Interviewer: What surface of the target does this binder cover?

Designer: The target is the bacterial protein OsmC. A 64-residue minibinder lays its first strand alongside the target's C-terminal strand, with its helix reaching nearby side chains. Every structure and binding outcome here is a prediction from a modelled interface, not a measurement.

Interviewer: The target sequence is: MKIFYHTSATATGGRDGHTRVDDGSIGFDLVGFQNESGKVGTNPEQLFAMGYAACFDSAMNHVAPTLNLKPTKSSTTVGVGIGQKPDGAFGLDLDITITVEGLSLEDAKTLINKAHEVCPYSNATRGNVDVRLHVNVIQSFDL

The starting binder is: GMKILIEETPRRVEIDGKEYWVAEVTATTEDGKTVTLRSPPQEKDIDEYYDKLAEEAIEKVFKQ

The two are predicted to dock like this:
Amino acid sequence: MKIFYHTSATATGGRDGHTRVDDGSIGFDLVGFQNESGKVGTNPEQLFAMGYAACFDSAMNHVAPTLNLKPTKSSTTVGVGIGQKPDGAFGLDLDITITVEGLSLEDAKTLINKAHEVCPYSNATRGNVDVRLHVNVIQSFDL
Amino acid sequence: GMKILIEETPRRVEIDGKEYWVAEVTATTEDGKTVTLRSPPQEKDIDEYYDKLAEEAIEKVFKQ
């Protein structure tokens, strides 16, 4: 595999700490989802959801022309659950939804499946994390 | 033409302590009429149900 981009991030202080990209361009305070102090921040699950949604949306837009598909509107939503597995380790539970206008249901399914083949996050989670795919389609009908 | 939002969602359900999958399809018109249809519970492989459920949901939402 040829690597054409590299980045890194550093976190301190756990779920009530801080994380940042090491080049200093962006960082976030972290606050646990049960923290009631009023501290403003994000959490690892939200960051994963944002990264995966952005990655998947990019993959969808990349593959659409190769399939001769031209949605007039599109978006990607990633839902992230966190839980404890039977062996006591923690795991993620994932849902990916595309919402598209200007495609049939059949074409939207083709698109989400191809995006899922290409997306780096999908390839990182495959065979390890349950990832469910959903399509929402806005279709126009003549009356 | 009239726009319809068609949503296909896999759902988890628990029956007698076991988890199953249900294919759920919702069709919604621009004026807010809605029909939701579901497959029978399955242990896996619910993808085969979506096309039939979508066709039925679209037909029913137009008849409301």

Each variant is compared with the best design so far, the reference. Take isoleucine 4 to arginine with glutamate 8 to aspartate. The binder's Ile4 pairs backbones with the target's Gln139 and rests against Phe141. Glu8 pairs with Val135, touches Leu105 and forms a salt bridge with Lys109. Which way, if any, does predicted binding move?

Designer: Downward, with no reliable pose. A charge beside an aromatic ring or a shortened acid could each be responsible.

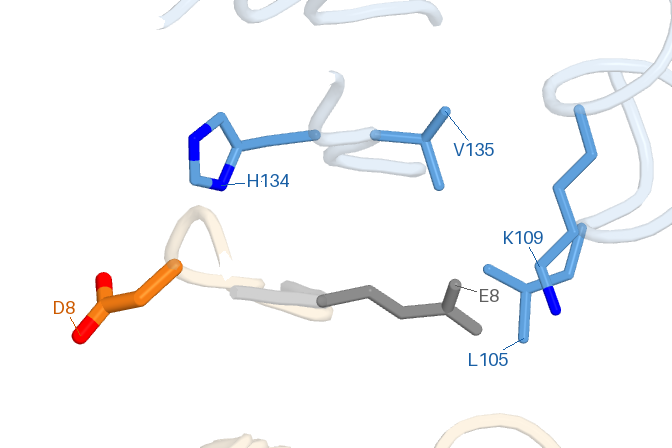
Glutamate 8 to aspartate, overlaid on the earlier pose near Leu105, Lys109 and Val135, with the old side chain gray, the new one orange and target residues blue. Each close-up shows one of several predicted models, with close polar atoms joined by dashes; the text goes by what most predictions agree on, which may be fewer bonds.

Interviewer: The binder's Arg12 forms a salt bridge with the target's Asp93, near the like-charged Arg132, and its Ile58 touches Phe141. Is predicted binding worse or better with arginine 12 to tyrosine and isoleucine 58 to methionine?

Designer: Worse, and the binder cannot be placed with confidence. Losing the charge pair may matter, but the swaps aren't separated.

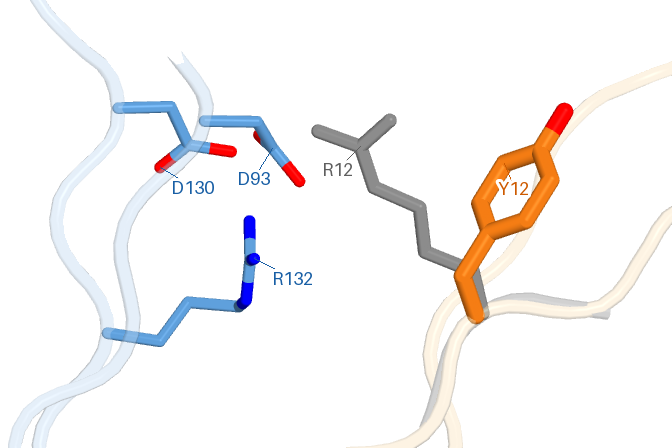
Arginine 12 to tyrosine, overlaid on the earlier pose near the target's Asp93, Asp130 and Arg132.

Interviewer: I wonder whether glutamate 8 to serine, at the binder's link to Lys109, makes a weaker predicted binder.

Designer: No, about equivalent, so the reference stays. But the pose slides: Ser8 pairs with the target's Val137 instead of Val135, and the binder's Ile4 with Phe141. That suggests Glu8 helps set the register, meaning which residues face each other across the strands.

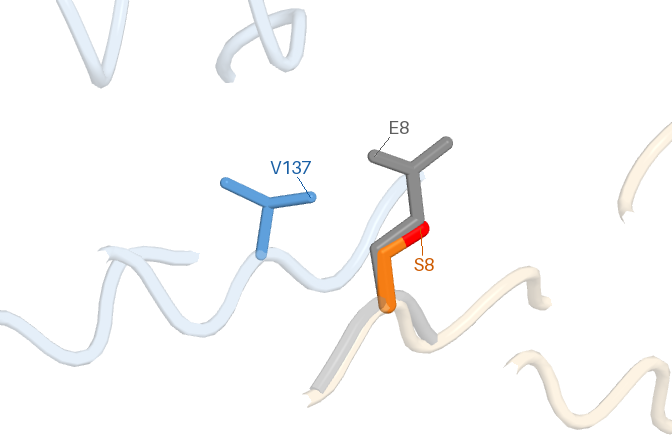
Glutamate 8 to serine near the target's Val137, with the old binder overlaid on the new pose.

Interviewer: The binder's Ile6 lies against the target's Leu105 and Gln139 and pairs with Val137. Does isoleucine 6 to methionine reduce predicted affinity?

Designer: No, it raises it greatly, and this becomes the reference. Met6 keeps the backbone bond without gaining packing, while the binder's Glu8 adds hydrogen bonds to Val135 and Asn136. The strand may settle differently, though the contacts hardly explain so large a gain.

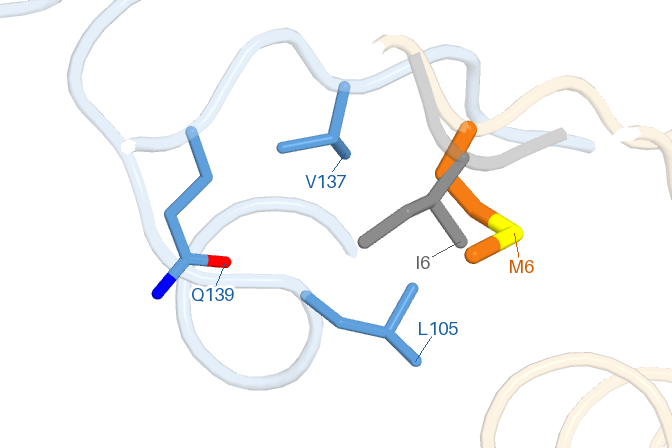
Isoleucine 6 to methionine, with the target's Leu105, Val137 and Gln139.

Interviewer: The binder's Gly1 grazes the target's Phe141 and Asp142, and Glu7 rests on Asn136. Where do glycine 1 to serine and glutamate 7 to glutamine send predicted binding?

Designer: Upward, and both are carried forward. Ser1 packs against Asp142, Gln7 only brushes the target, and the binder's Glu8 trades its added hydrogen bonds for packing on Leu105 and Lys109. Either the new terminal contact or the removed charge might help.

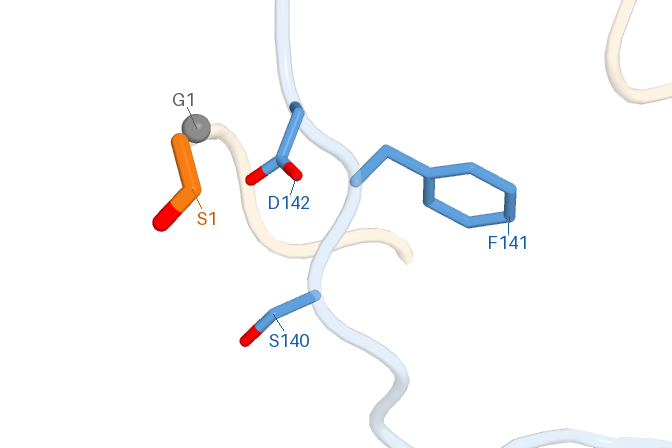
Glycine 1 to serine, with the target's Ser140, Phe141 and Asp142.

Interviewer: The binder's Thr9 scarcely reaches the target's His134. Is threonine 9 to serine worse or better for predicted binding?

Designer: Far worse, although Ser9 packs against His134 and hydrogen-bonds to it. The contacts don't account for that loss.

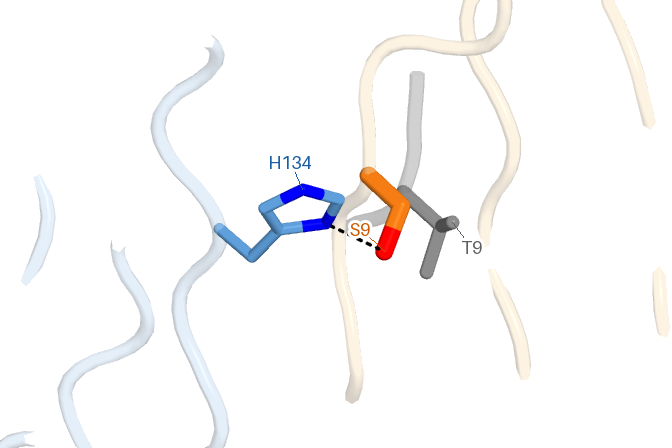
Threonine 9 to serine, with the target's His134.

Interviewer: The binder's Glu8 still holds Lys109, and its Phe62 meets the target's Phe141. Might glutamate 8 to leucine with phenylalanine 62 to isoleucine give a weaker predicted binder?

Designer: Yes, much weaker, with no trustworthy pose. A salt bridge and an aromatic partner disappear together, and either could matter.

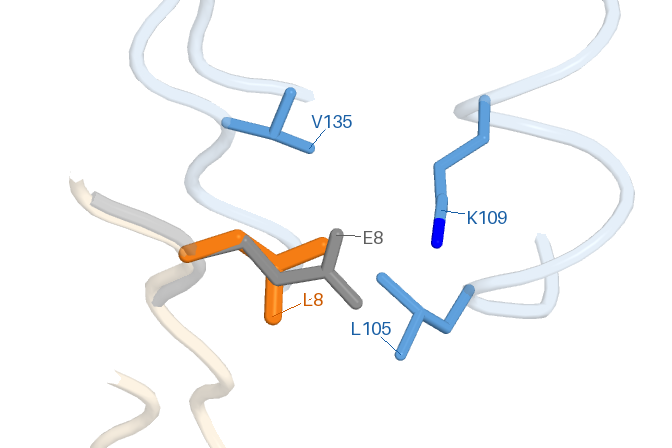
Glutamate 8 to leucine, overlaid on the earlier pose near the target's Leu105, Lys109 and Val135.

Interviewer: The binder's Lys3 bridges to the target's Glu101 and touches Ile138, while Arg12 now bridges to both Asp93 and Asp130. Do lysine 3 to alanine and arginine 12 to leucine reduce predicted affinity?

Designer: Yes, sharply, and the placement becomes uncertain. Neither new side chain can pair with an acid, so anchors at both ends of the strand are probably lost.

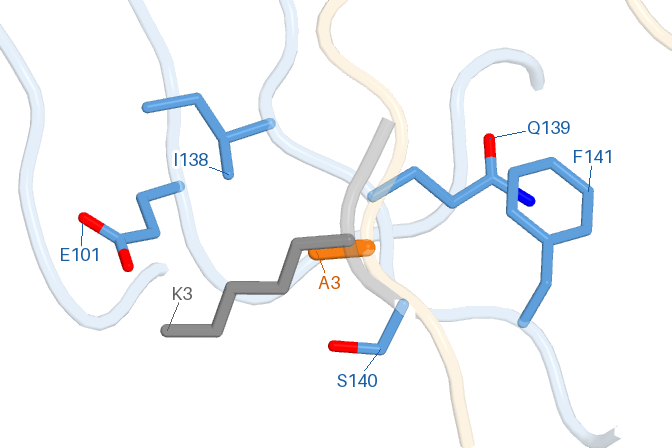
Lysine 3 to alanine, overlaid on the earlier pose near the target's Glu101, Ile138 and Phe141.

Interviewer: In which direction do arginine 12 to glutamine and phenylalanine 62 to methionine move predicted binding, given that the old residues contact those aspartates and Phe141?

Designer: Steeply downward, again without a dependable pose. Glutamine is polar but uncharged, and methionine is greasy but has no ring, so each may be an incomplete substitute.

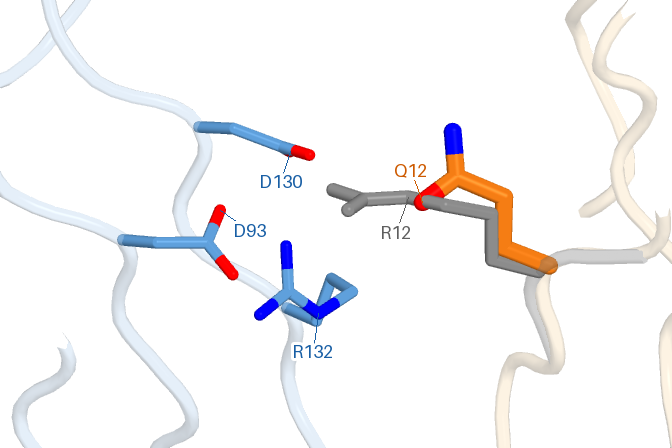
Arginine 12 to glutamine, overlaid on the earlier pose near the target's Asp93, Asp130 and Arg132.

Interviewer: The binder's Glu8 and Asp51 both bridge to the target's Lys109. Is predicted binding worse or better with glutamate 8 to arginine and aspartate 51 to asparagine?

Designer: Much worse. The pose shifts, Arg8 keeps only Leu105, and Asn51 has no stable contact. The lysine loses both acidic partners and gains a positive neighbour, a plausible cause.

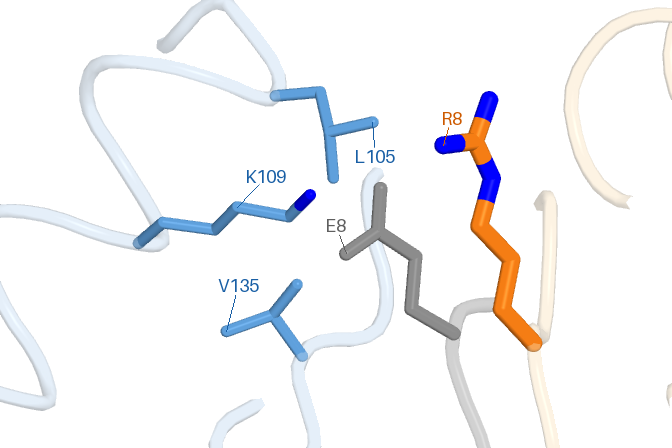
Glutamate 8 to arginine, with the target's Leu105, Lys109 and Val135.

Interviewer: Could you tell me whether glutamate 8 to aspartate with arginine 12 to glutamate, changing the partners of Lys109 and the two aspartates, weakens predicted binding?

Designer: It does, greatly. Asp8 keeps the salt bridge and backbone bond, but Glu12 finds no lasting partner, perhaps repelled by the target's aspartates. The binder's Met6 and Pro10 also lose packing, despite new contacts from its Val25 and Tyr50.

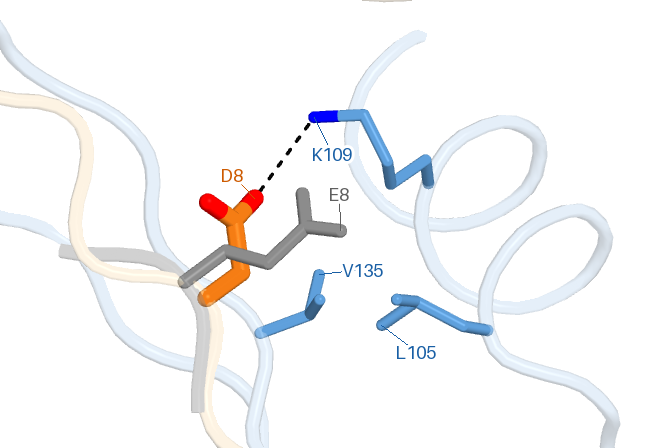
Glutamate 8 to aspartate, with the target's Leu105, Lys109 and Val135.

Interviewer: At those same two salt-bridging positions, do glutamate 8 to phenylalanine and arginine 12 to lysine lower predicted affinity?

Designer: Yes, by a lot. Phe8 lies against the target's Leu105 and Val137 but gives up Lys109. Lys12 makes no steady contact despite its charge, so arginine's longer reach and forked tip may be what engages two acids.

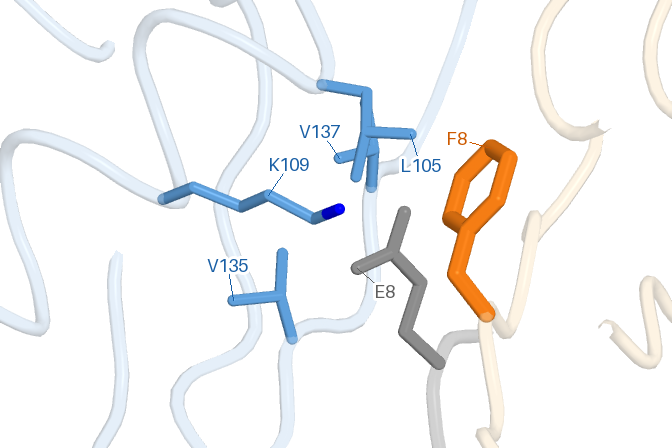
Glutamate 8 to phenylalanine, with the target's Leu105, Lys109, Val135 and Val137.

Interviewer: The binder's Met6 now touches Leu105 and pairs with Val137, and Thr9 skims His134. Which way does predicted binding go with methionine 6 to isoleucine plus threonine 9 to serine?

Designer: Upward, making this the reference. Ile6 reaches both Leu105 and Phe141, and Ser9 hydrogen-bonds to His134. Yet Ser9 fares badly alongside Met6, and methionine beats isoleucine in the starting design. The positions seem interdependent, perhaps through how the strand sits, so neither residue wins in every setting.

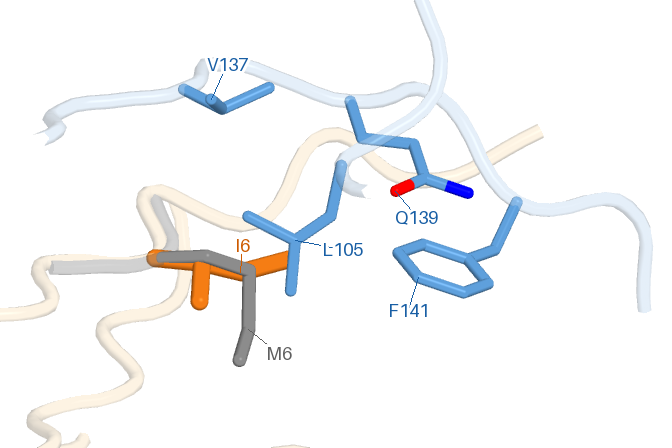
Methionine 6 to isoleucine, with the target's Leu105, Val137, Gln139 and Phe141.

Interviewer: The binder's Gln7 lightly brushes the target's Val135 and Asn136. Is glutamine 7 to leucine worse or better for predicted binding?

Designer: Far worse. Leu7 packs against Asn136, but the binder's Ile6 loses Phe141 and Glu8 loses its packing on Lys109. A greasy side chain may suit this polar spot poorly and disturb its neighbours.

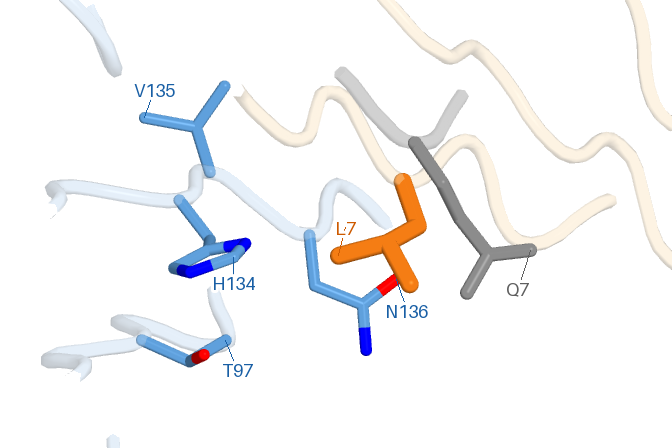
Glutamine 7 to leucine, with the target's Thr97, His134, Val135 and Asn136.

Interviewer: The binder's Ile58 leans on the target's Phe141. I wonder if isoleucine 58 to leucine makes a weaker predicted binder.

Designer: No, roughly equivalent, and the reference keeps isoleucine. Leu58 touches the same ring, so similar hydrophobic bulk seems sufficient.

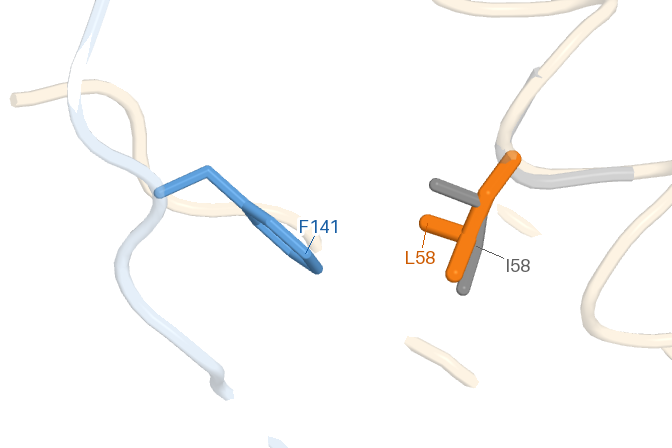
Isoleucine 58 to leucine, with the target's Phe141.

Interviewer: The binder's Met2 pairs backbones with Phe141, and Arg12 holds its two aspartates. Do methionine 2 to aspartate and arginine 12 to tyrosine reduce predicted affinity?

Designer: Yes, they do. Asp2 keeps the backbone bond and touches Phe141, while Tyr12 hydrogen-bonds to the target's Asp130 and lies against Arg132. That may be poor compensation for two salt bridges, though Asp2 could also contribute.

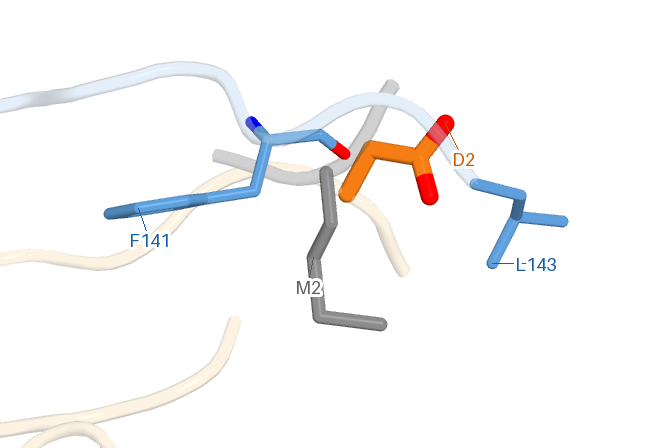
Methionine 2 to aspartate, with the target's Phe141 and Leu143.

Interviewer: The binder's Ile6 spans Leu105 and Phe141, and its Pro10 rests on Arg132 and His134. Where do isoleucine 6 to valine and proline 10 to lysine take predicted binding?

Designer: A long way down. The shorter Val6 misses Phe141. Lys10 gains a backbone bond to His134, but the binder's Ser9 loses its hydrogen bond there, and the new charge sits against Arg132. Both swaps may cost something.

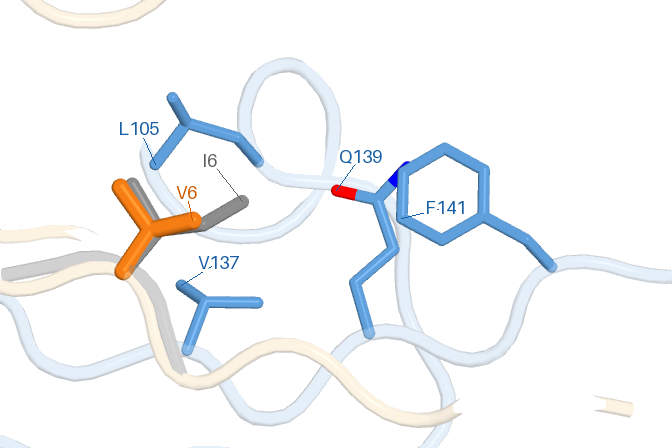
Isoleucine 6 to valine, with the target's Leu105, Val137, Gln139 and Phe141.

Interviewer: Both Met2 and Ile6 of the binder contact Phe141. Is predicted binding worse or better with methionine 2 to leucine and isoleucine 6 to valine?

Designer: Worse. Leu2 preserves the backbone bond, while Val6 again falls short of Phe141. That repeated loss points toward valine being too small, though it is never tested alone.

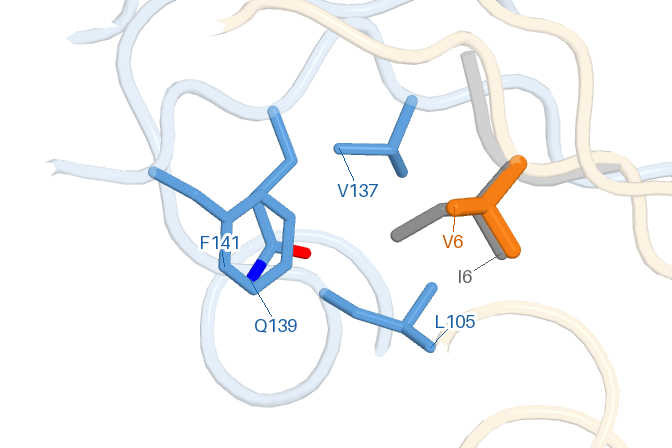
Isoleucine 6 to valine, with the target's Leu105, Val137, Gln139 and Phe141.

Interviewer: Which design comes out best overall?

Designer: The one carrying glycine 1 to serine, glutamate 7 to glutamine and threonine 9 to serine, with isoleucine restored at position 6. It has a confident modelled interface and is predicted to bind far better than the start.

Its sequence is: SMKILIQESPRRVEIDGKEYWVAEVTATTEDGKTVTLRSPPQEKDIDEYYDKLAEEAIEKVFKQ

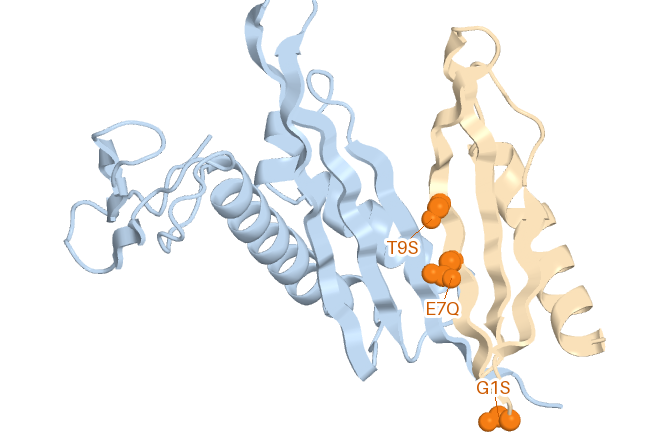
The final complex, with the target pale blue, the binder pale orange and side chains that differ from the start as orange spheres.

Interviewer: So what does this target want from a binder?

Designer: The predictions favor a strand whose positions 2, 4, 6 and 8 pair backbones with the target's Phe141, Gln139, Val137 and Val135. The binder's Ile4, Ile6 and Phe62, with isoleucine or leucine at 58, gather around Phe141, and Ile6 also covers Leu105.

Complementary charges flank that hydrophobic patch: the binder's Lys3 for Glu101, Glu8 and Asp51 for Lys109, and Arg12 for Asp93 and Asp130. Near the target's His134, the predictions favor Pro10 and, when position 6 is isoleucine, Ser9.

They argue against leucine in place of polar Gln7, valine at 6, and removing or reversing those charges, although most of that evidence comes from paired swaps. An added contact is no guarantee of better predicted binding, so judge each swap together with its neighbours along the strand.